# Designing a minibinder against a Bacillota AAA domain-containing protein

This site on an AAA domain-containing protein from Bacillota poses a mixed chemical problem. Aromatic and methionine side chains lie beside glutamates and a loop with exposed backbone, so a binder has to cover nonpolar surface while satisfying the polar groups around it. All structures and binding effects described here are model predictions, not experimental findings.

Target sequence: MPVKIKVICGFPGSGKTSYIKEHINFKRDIVYDYDELANTISLMPRHTENKGIHPYLSDILKNMIKRAKNDKKIDCFWIIRTVPDQMFVNLLNGFDVEYFFINKTVFECLEQIQSDPNRKDSDKNWYSLLMGLQSELMKGAFEICQFIN

Starting binder, 92 residues: MSELKKDMIDVLKKVIKDVEEGKSDNDIQKGVYFLDFAGMNYLEFLKKNGKSDVDIIDKMKEVYKLGKKRQDEKLLKALKELIEKLEKQEDD

Backbone model:
């Protein structure tokens, strides 16, 4: 059976990783999680920015996609992606791909962030970040996604 | 009425219409995301003008919860009540 790709989209803090953990087959599936890989290859704290590692993480994703094309050992390739823009969608041409969006609003994500001590103390302007992501999704990215809880 | 309040009310009316027409769960949730965008902009306006937003916030929470459960009668009631609260909301 060819590899099936499931793209789990949603705002930061919406529960993308938790959703995957509830559905993943640990013996047969693989996951691309940008934040976890970034931490692994740089030892940086999560939710920090290091622009220098992006090309390395991008190459990891492209190599995983390339390997998956002819793989027969992996059932599902889970990809965490905040917003599935057209460039990302084009990378997955030729696969059986499903896009999902975790059903949380900007309002709900901000409430969650304000109650999280690890994120509450950040200098990051979460309001501006989340509203910008929502604006990008409203440009049409929602058309390909199925909302999940 | 501020432009932001009018925009939020217009989105609420669209969501009401979509629920009444029996649109899919996906279409209703898309409408809720448009409401979220308009609502967050209006809440920021109220904050910048030093106006109370508690009544609006409480009703928005109810709408989001009911939208996820797809309890259409309760959702319609909550959406209409939010419009009523917006129409009474003092803003500059």
């Amino acid at each position: 059976m060819p590899v099936k790709i499931k793209v789990i989209c949603g705002f930061p803090g919406s529960g993308k990783t938790s959703y995957i953990k509830e559905h993943i087959n640990f013996k047969r599936d693989i996951v691309y999680d940008y934040d976890e890989l970034a931490n692994t290859i740089s030892l940086m704290p999560r939710h920090t920015e290091n622009k220098g590692i992006h090309p390395y993480l991008s190459d990891i994703l492209k190599n995983m996609i390339k390997r998956a094309k002819n793989d027969k050992k992996i059932d599902c390739f889970w990809i965490i992606r905040t917003v599935p823009d057209q460039m990302f969608v084009n990378l997955l041409n030729g696969f059986d791909v499903e896009y999902f969006f975790i059903n949380k609003t900007v309002f709900e994500c901000l409430e969650q962030i304000q109650s999280d001590p690890n994120r509450k103390d950040s200098d990051k302007n979460w309001y501006s970040l989340l509203m910008g992501l929502q604006s990008e999704l409203m440009k049409g990215a929602f058309e390909i996604c199925q909302f999940i809880n | 009425m501020s432009e932001l309040k009018k925009d939020m009310i217009d989105v609420l009316k669209k969501v009401i219409k979509d629920v009444e027409e029996g649109k899919s769960d996906n279409d209703i949730q898309k409408g809720v995301y448009f409401l979220d965008f308009a609502g967050m902009n209006y809440l920021e306006f109220l904050k910048k003008n030093g106006k109370s937003d508690v009544d609006i916030i409480d009703k928005m929470k109810e709408v989001y919860k009911l939208g996820k459960k797809r309890q259409d009668e309760k959702l319609l009631k909550a959406l209409k009540e939010l419009i009523e609260k917006l129409e009474k909301q003092e803003d500059d």

The binder meets the target with helix 2, which runs along the N103–F107 loop and neighbouring helices, and helix 3, which covers target F107 and reaches E108 and E111. Below, F11 and all residues numbered above 100 belong to the target; the rest belong to the binder. Each mutant is built on and compared with the reference, the best design up to that point.

## Y33T/F34Y/F37D/K68M

This mutant is far inferior by the score. No reliable pose emerges, so only the old contacts can be read: Y33 nestles among target F11, F101, F142 and F147, F34 and F37 cover M138, and K68 pairs with E108. Losing two rings and a salt bridge is a plausible cause, but the swaps cannot be separated.

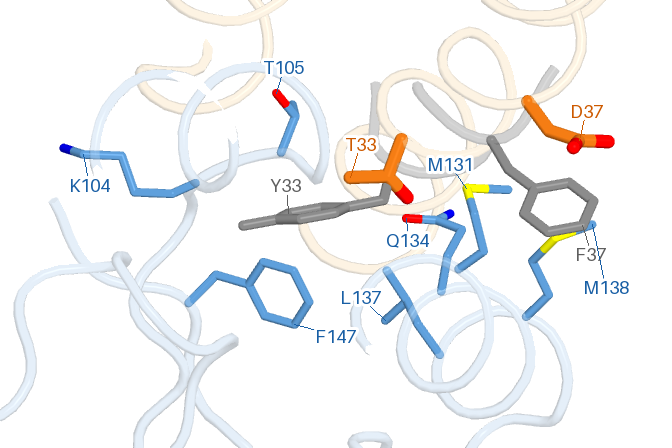
Y33T and F37D near target K104, Q134, M138 and F147, with old side chains gray, new ones orange and target residues blue. Dashes in these pictures mark polar contacts in a single prediction; the description keeps to bonds found in a majority of the models.

## Y33F/D36N/F37L/M60S

By the score, these four swaps are inferior. F33 keeps much of the aromatic packing but loses tyrosine's hydrogen bonds. N36 gives up the bonds D36 makes to the target's V106 and F107 backbone, L37 leaves M131, and S60 loses a marginal contact with F107. The missing polar anchors may explain the decline.

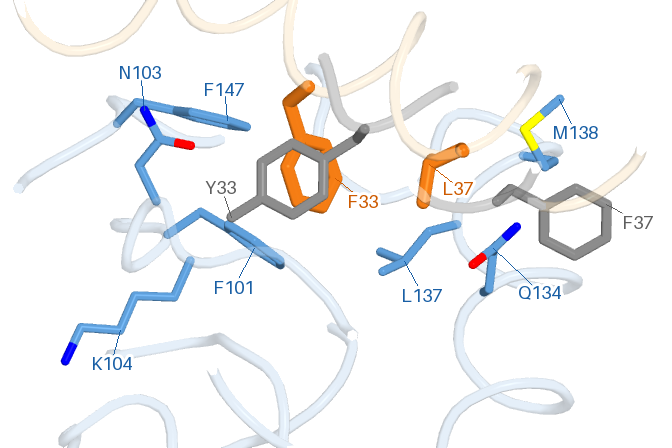
Y33F and F37L near target F101, Q134, L137 and F147.

## N41I

N41I alone proves far inferior by the score. On helix 2, N41 only grazes target Y127 and M131, and the mutant cannot be placed with confidence. Such sparse contacts do not explain so large an effect.

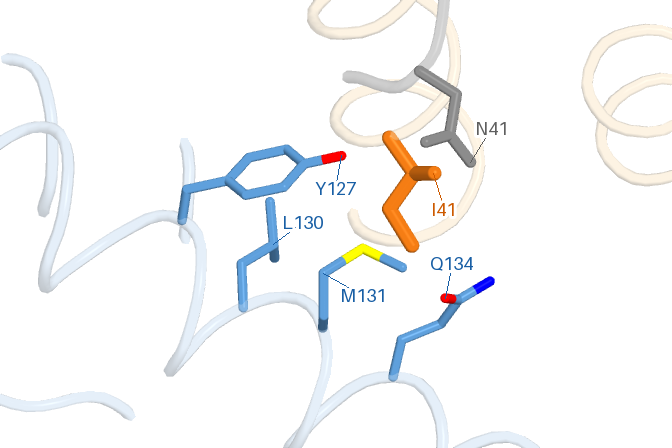
N41I near target Y127, L130, M131 and Q134.

## K61Y

The tyrosine mutant is inferior by the score. From helix 3, K61 lies against target F107 and forms a salt bridge with E111, whereas Y61 holds neither contact. A flexible cation probably suits this spot because its carbon chain can cover the ring while its tip reaches the acid.

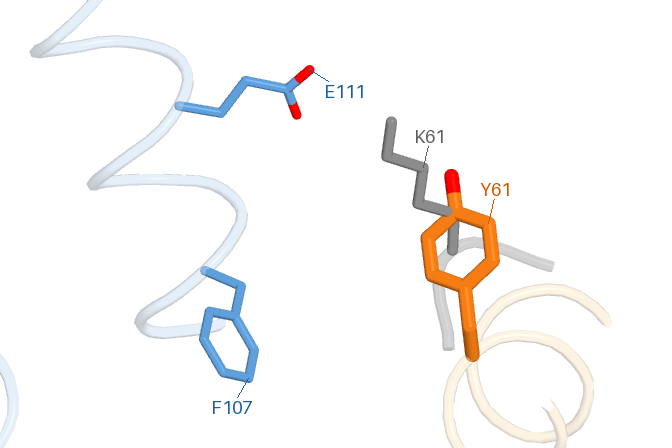
K61Y beside target F107 and E111.

## V32I

V32I is superior by the score and becomes the reference. V32 only brushes target T105, and I32 has no lasting target contact, so direct contacts do not account for the gain. Isoleucine may favor helix 2 or its packing within the binder.

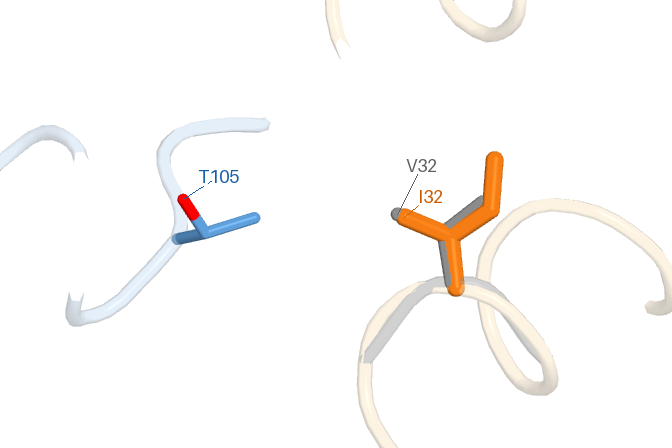
V32I near target T105.

## Y33E/M40Q/E44D/Y64R

Together these swaps are far inferior by the score. The model finds no dependable pose. In the reference, Y33 sits in the target's aromatic cluster, M40 spans V106, F107, Y127 and M131, E44 rests on Y127, and Y64 covers T105 and F107. Putting polar or charged groups on so much nonpolar surface is probably costly, though no single swap can be blamed.

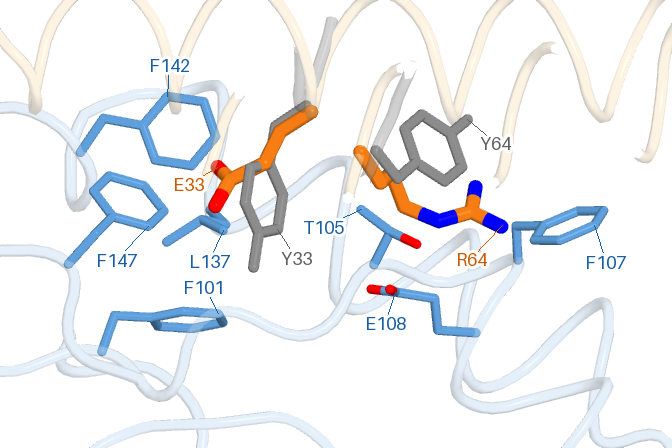
Y33E and Y64R, laid onto the earlier design's pose, near target F101, F107, E108 and F147.

## K30E

Reversing this charge is inferior by the score. K30, on helix 2, rests against target F142 and pairs with E143. E30 loses both contacts and only skims F147, as might be expected of an acid placed near another acid.

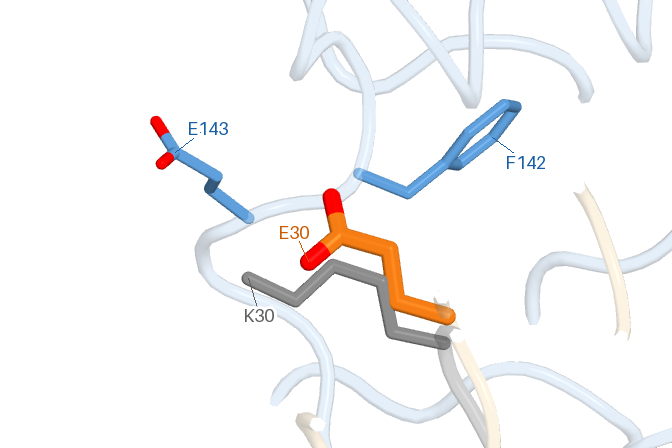
K30E near target F142 and E143.

## F34M

The score rates F34M inferior. Methionine touches the same target residues as the ring, M138 and F142, but the K30–E143 salt bridge and the Y33–N103 hydrogen bond disappear. The rigid ring may help hold its helix 2 neighbours in register.

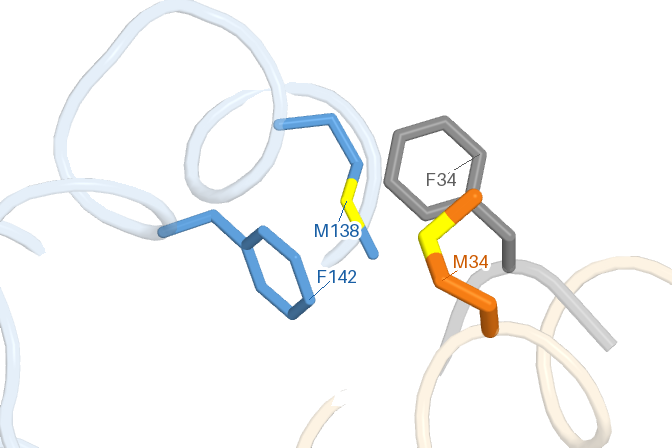
F34M against target M138 and F142.

## F34T/D36N

This pair comes out far inferior by the score. The small T34 keeps target M138 but loses F142. N36 retains the backbone bond to V106 and drops those to F107 and Q134. A carboxylate can accept hydrogen bonds on both oxygens, so the amide is probably an incomplete substitute, although either swap could drive the result.

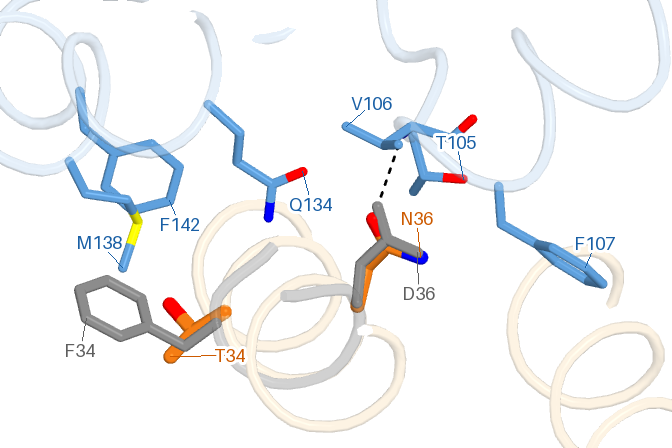
F34T and D36N near target V106, F107, Q134, M138 and F142.

## E44I

Isoleucine here is inferior by the score. Both side chains lie against target Y127, and no contact is lost, leaving the result unexplained. Extra hydrophobicity at this end of helix 2 brings no predicted benefit.

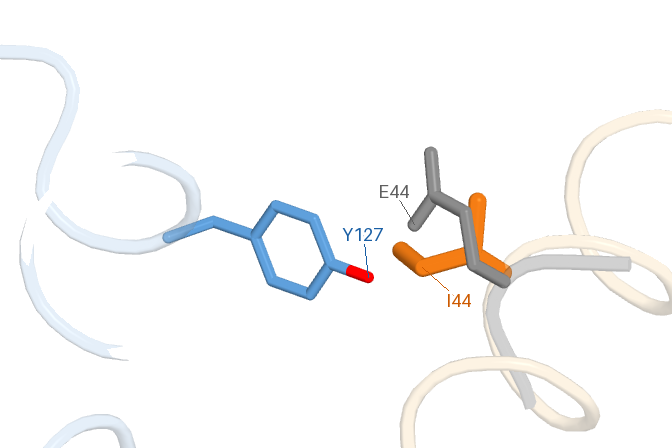
E44I beside target Y127.

## D36S

By the score, D36S is far inferior. Serine still touches target T105 and gains packing with F107, but loses the hydrogen bonds to Q134 and the V106 and F107 backbone. This swap isolates position 36 and suggests that aspartate's reach and charge matter for capping the backbone NH groups at the start of that target helix.

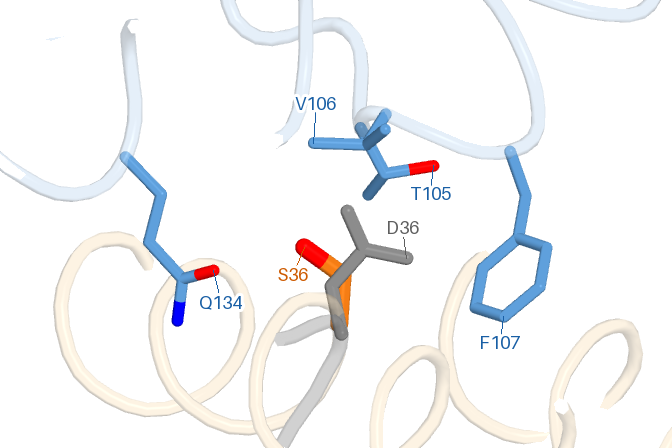
D36S near target T105, V106, F107 and Q134.

## N26R/F34E/E44V/M60K

The combination is inferior by the score. R26 gains a salt bridge to target E143 but loses its backbone bond to F147. E34 no longer reaches F142, V44 stays on Y127, and K60 remains marginal at F107. The new ion pair apparently cannot offset the other changes, which include a lost D36–Q134 bond.

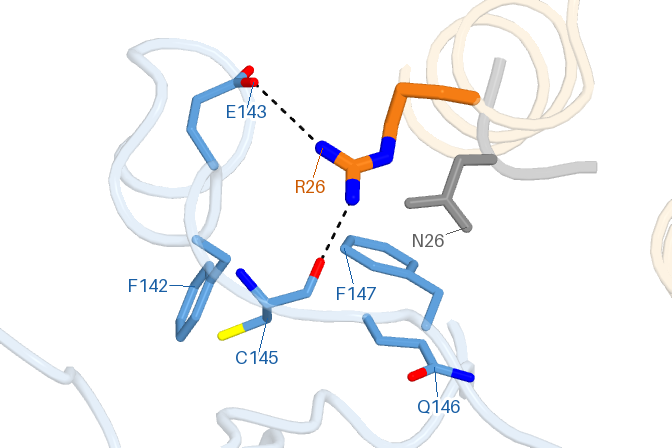
N26R near target E143, C145 and F147.

## K30R/K68M

These two swaps leave the design far inferior by the score. R30 lies on target F142 and F147 without pairing with E143. M68 touches N149 but forfeits the E108 salt bridge and the bond to the N103 backbone. Losing ion pairs on both helices likely matters, and R30 shows that keeping a charge need not keep its partner.

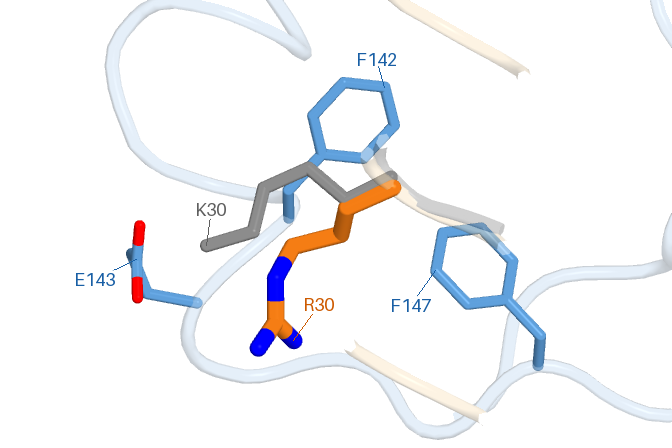
K30R near target F142, E143 and F147.

## K61R/K74E

This double mutant is superior by the score, and both swaps carry forward. R61 preserves the contacts with target F107 and E111, and neighbouring M60 now settles onto F107. Position 74, on helix 4, has no persistent target contact before or after. Better coverage of F107 may be responsible, but an indirect effect of K74E cannot be excluded.

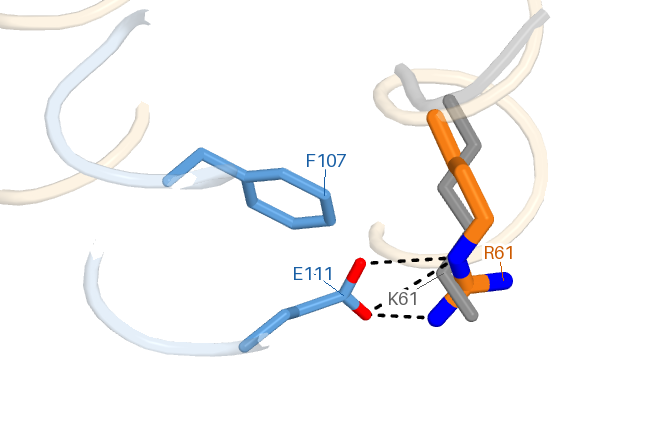
K61R beside target F107 and E111.

## E44M/M60K

The score places this mutant as far inferior. M44 loses target Y127, K60 loses F107, and K30 comes away from F142. Uncovering several target rings offers a likely explanation, with each swap's share unknown.

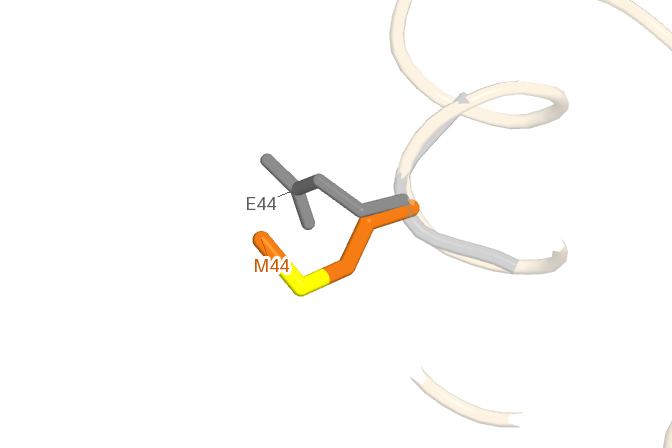
E44M, with the old binder laid onto the new pose and no target residue close enough to draw.

## F37G/N41R/Y64F/K68R

This set is superior by the score and becomes the reference. G37 gives up nearly all the ring's packing on target M131, Q134, S135 and M138, while K30 and Y33 gain contact with M138. Removing bulk may let helix 2 reseat, even though N26 loses its backbone bonds to C145 and F147.

R41 remains peripheral, and F64 keeps tyrosine's contacts with target T105, F107 and E108. R68 maintains the E108 salt bridge and N103 backbone bond and also reaches N149. The gain belongs to the four swaps jointly.

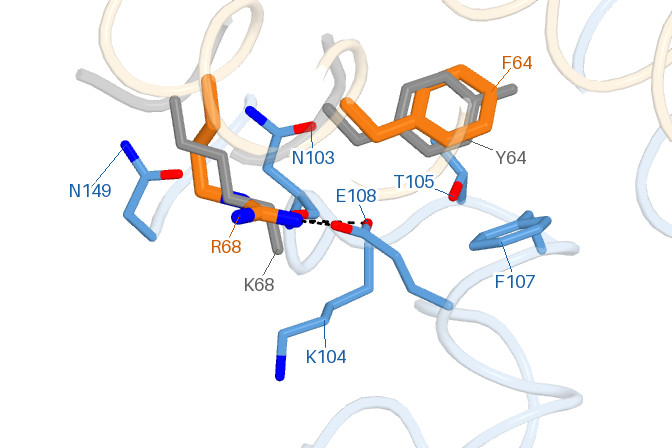
Y64F and K68R near target N103, T105, F107, E108 and N149.

## I57V

I57V is about level with the reference by the score and is not retained. Either residue reaches target F107 from helix 3, so the extra carbon seems dispensable.

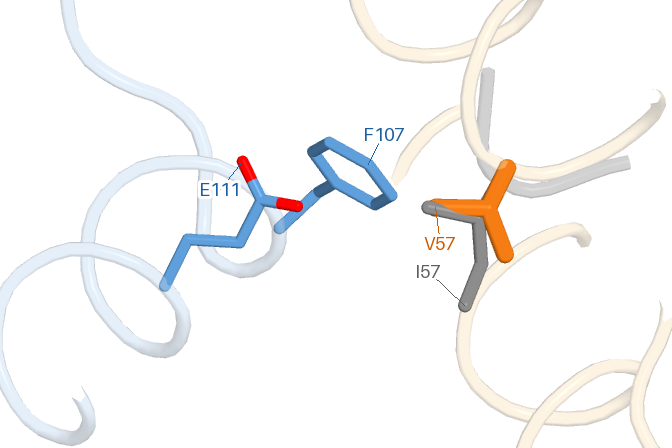
I57V near target F107 and E111.

## N26I

The score is essentially unchanged by N26I, and the reference stands. By now N26 only grazes target F142, and I26 makes no stable target contact, so there is apparently little to lose.

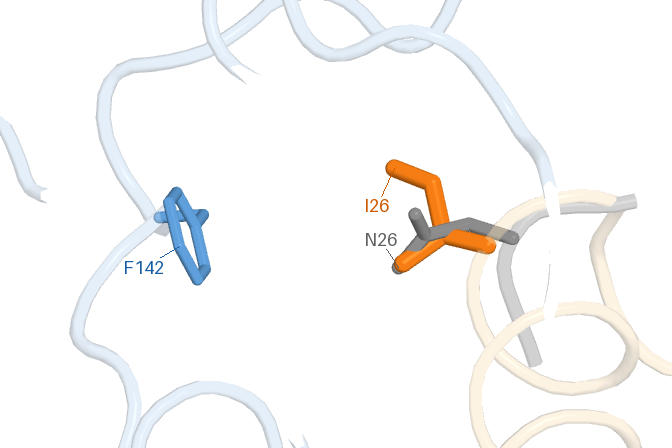
N26I near target F142.

## The resulting design

The best design carries V32I/F37G/N41R/K61R/Y64F/K68R/K74E. It is far superior to the start by the score, and its interface is predicted with confidence.

Final sequence: MSELKKDMIDVLKKVIKDVEEGKSDNDIQKGIYFLDGAGMRYLEFLKKNGKSDVDIIDKMREVFKLGRKRQDEELLKALKELIEKLEKQEDD

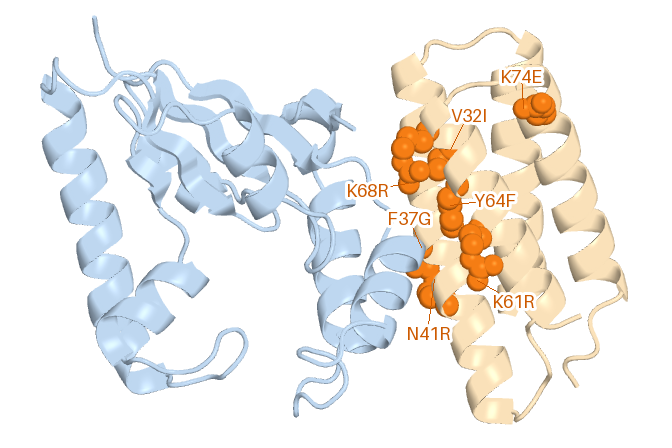
The whole final complex, with the target pale blue, the binder pale orange and side chains that differ from the start as orange spheres.

## What this target wants

On helix 2, the predictions favor aspartate at 36 to engage the target's V106 and F107 backbone, and phenylalanine at 34 against M138. They also favor tyrosine at 33, which combines aromatic packing with hydrogen bonds to the target loop, although it is only ever replaced alongside other swaps.

Target F107 is best surrounded by nonpolar side chains: in the modelled complex these are M40, L43, I57, M60 and F64, with valine acceptable at 57. The target's glutamates favor cations that actually reach them, namely lysine at 30 for E143 and lysine or arginine at 61 and 68 for E111 and E108. Isoleucine is preferred to valine at 32. Position 37 needs no ring in the company of R41, F64 and R68, and position 26 then tolerates isoleucine.

The predictions argue against serine at 36, an acid at 30, tyrosine at 61, methionine at 34 and isoleucine at 41 or 44. With less certainty, because the evidence comes from combined swaps, they also disfavor asparagine at 36, methionine at 68 and polar replacements at 33, 40 and 60.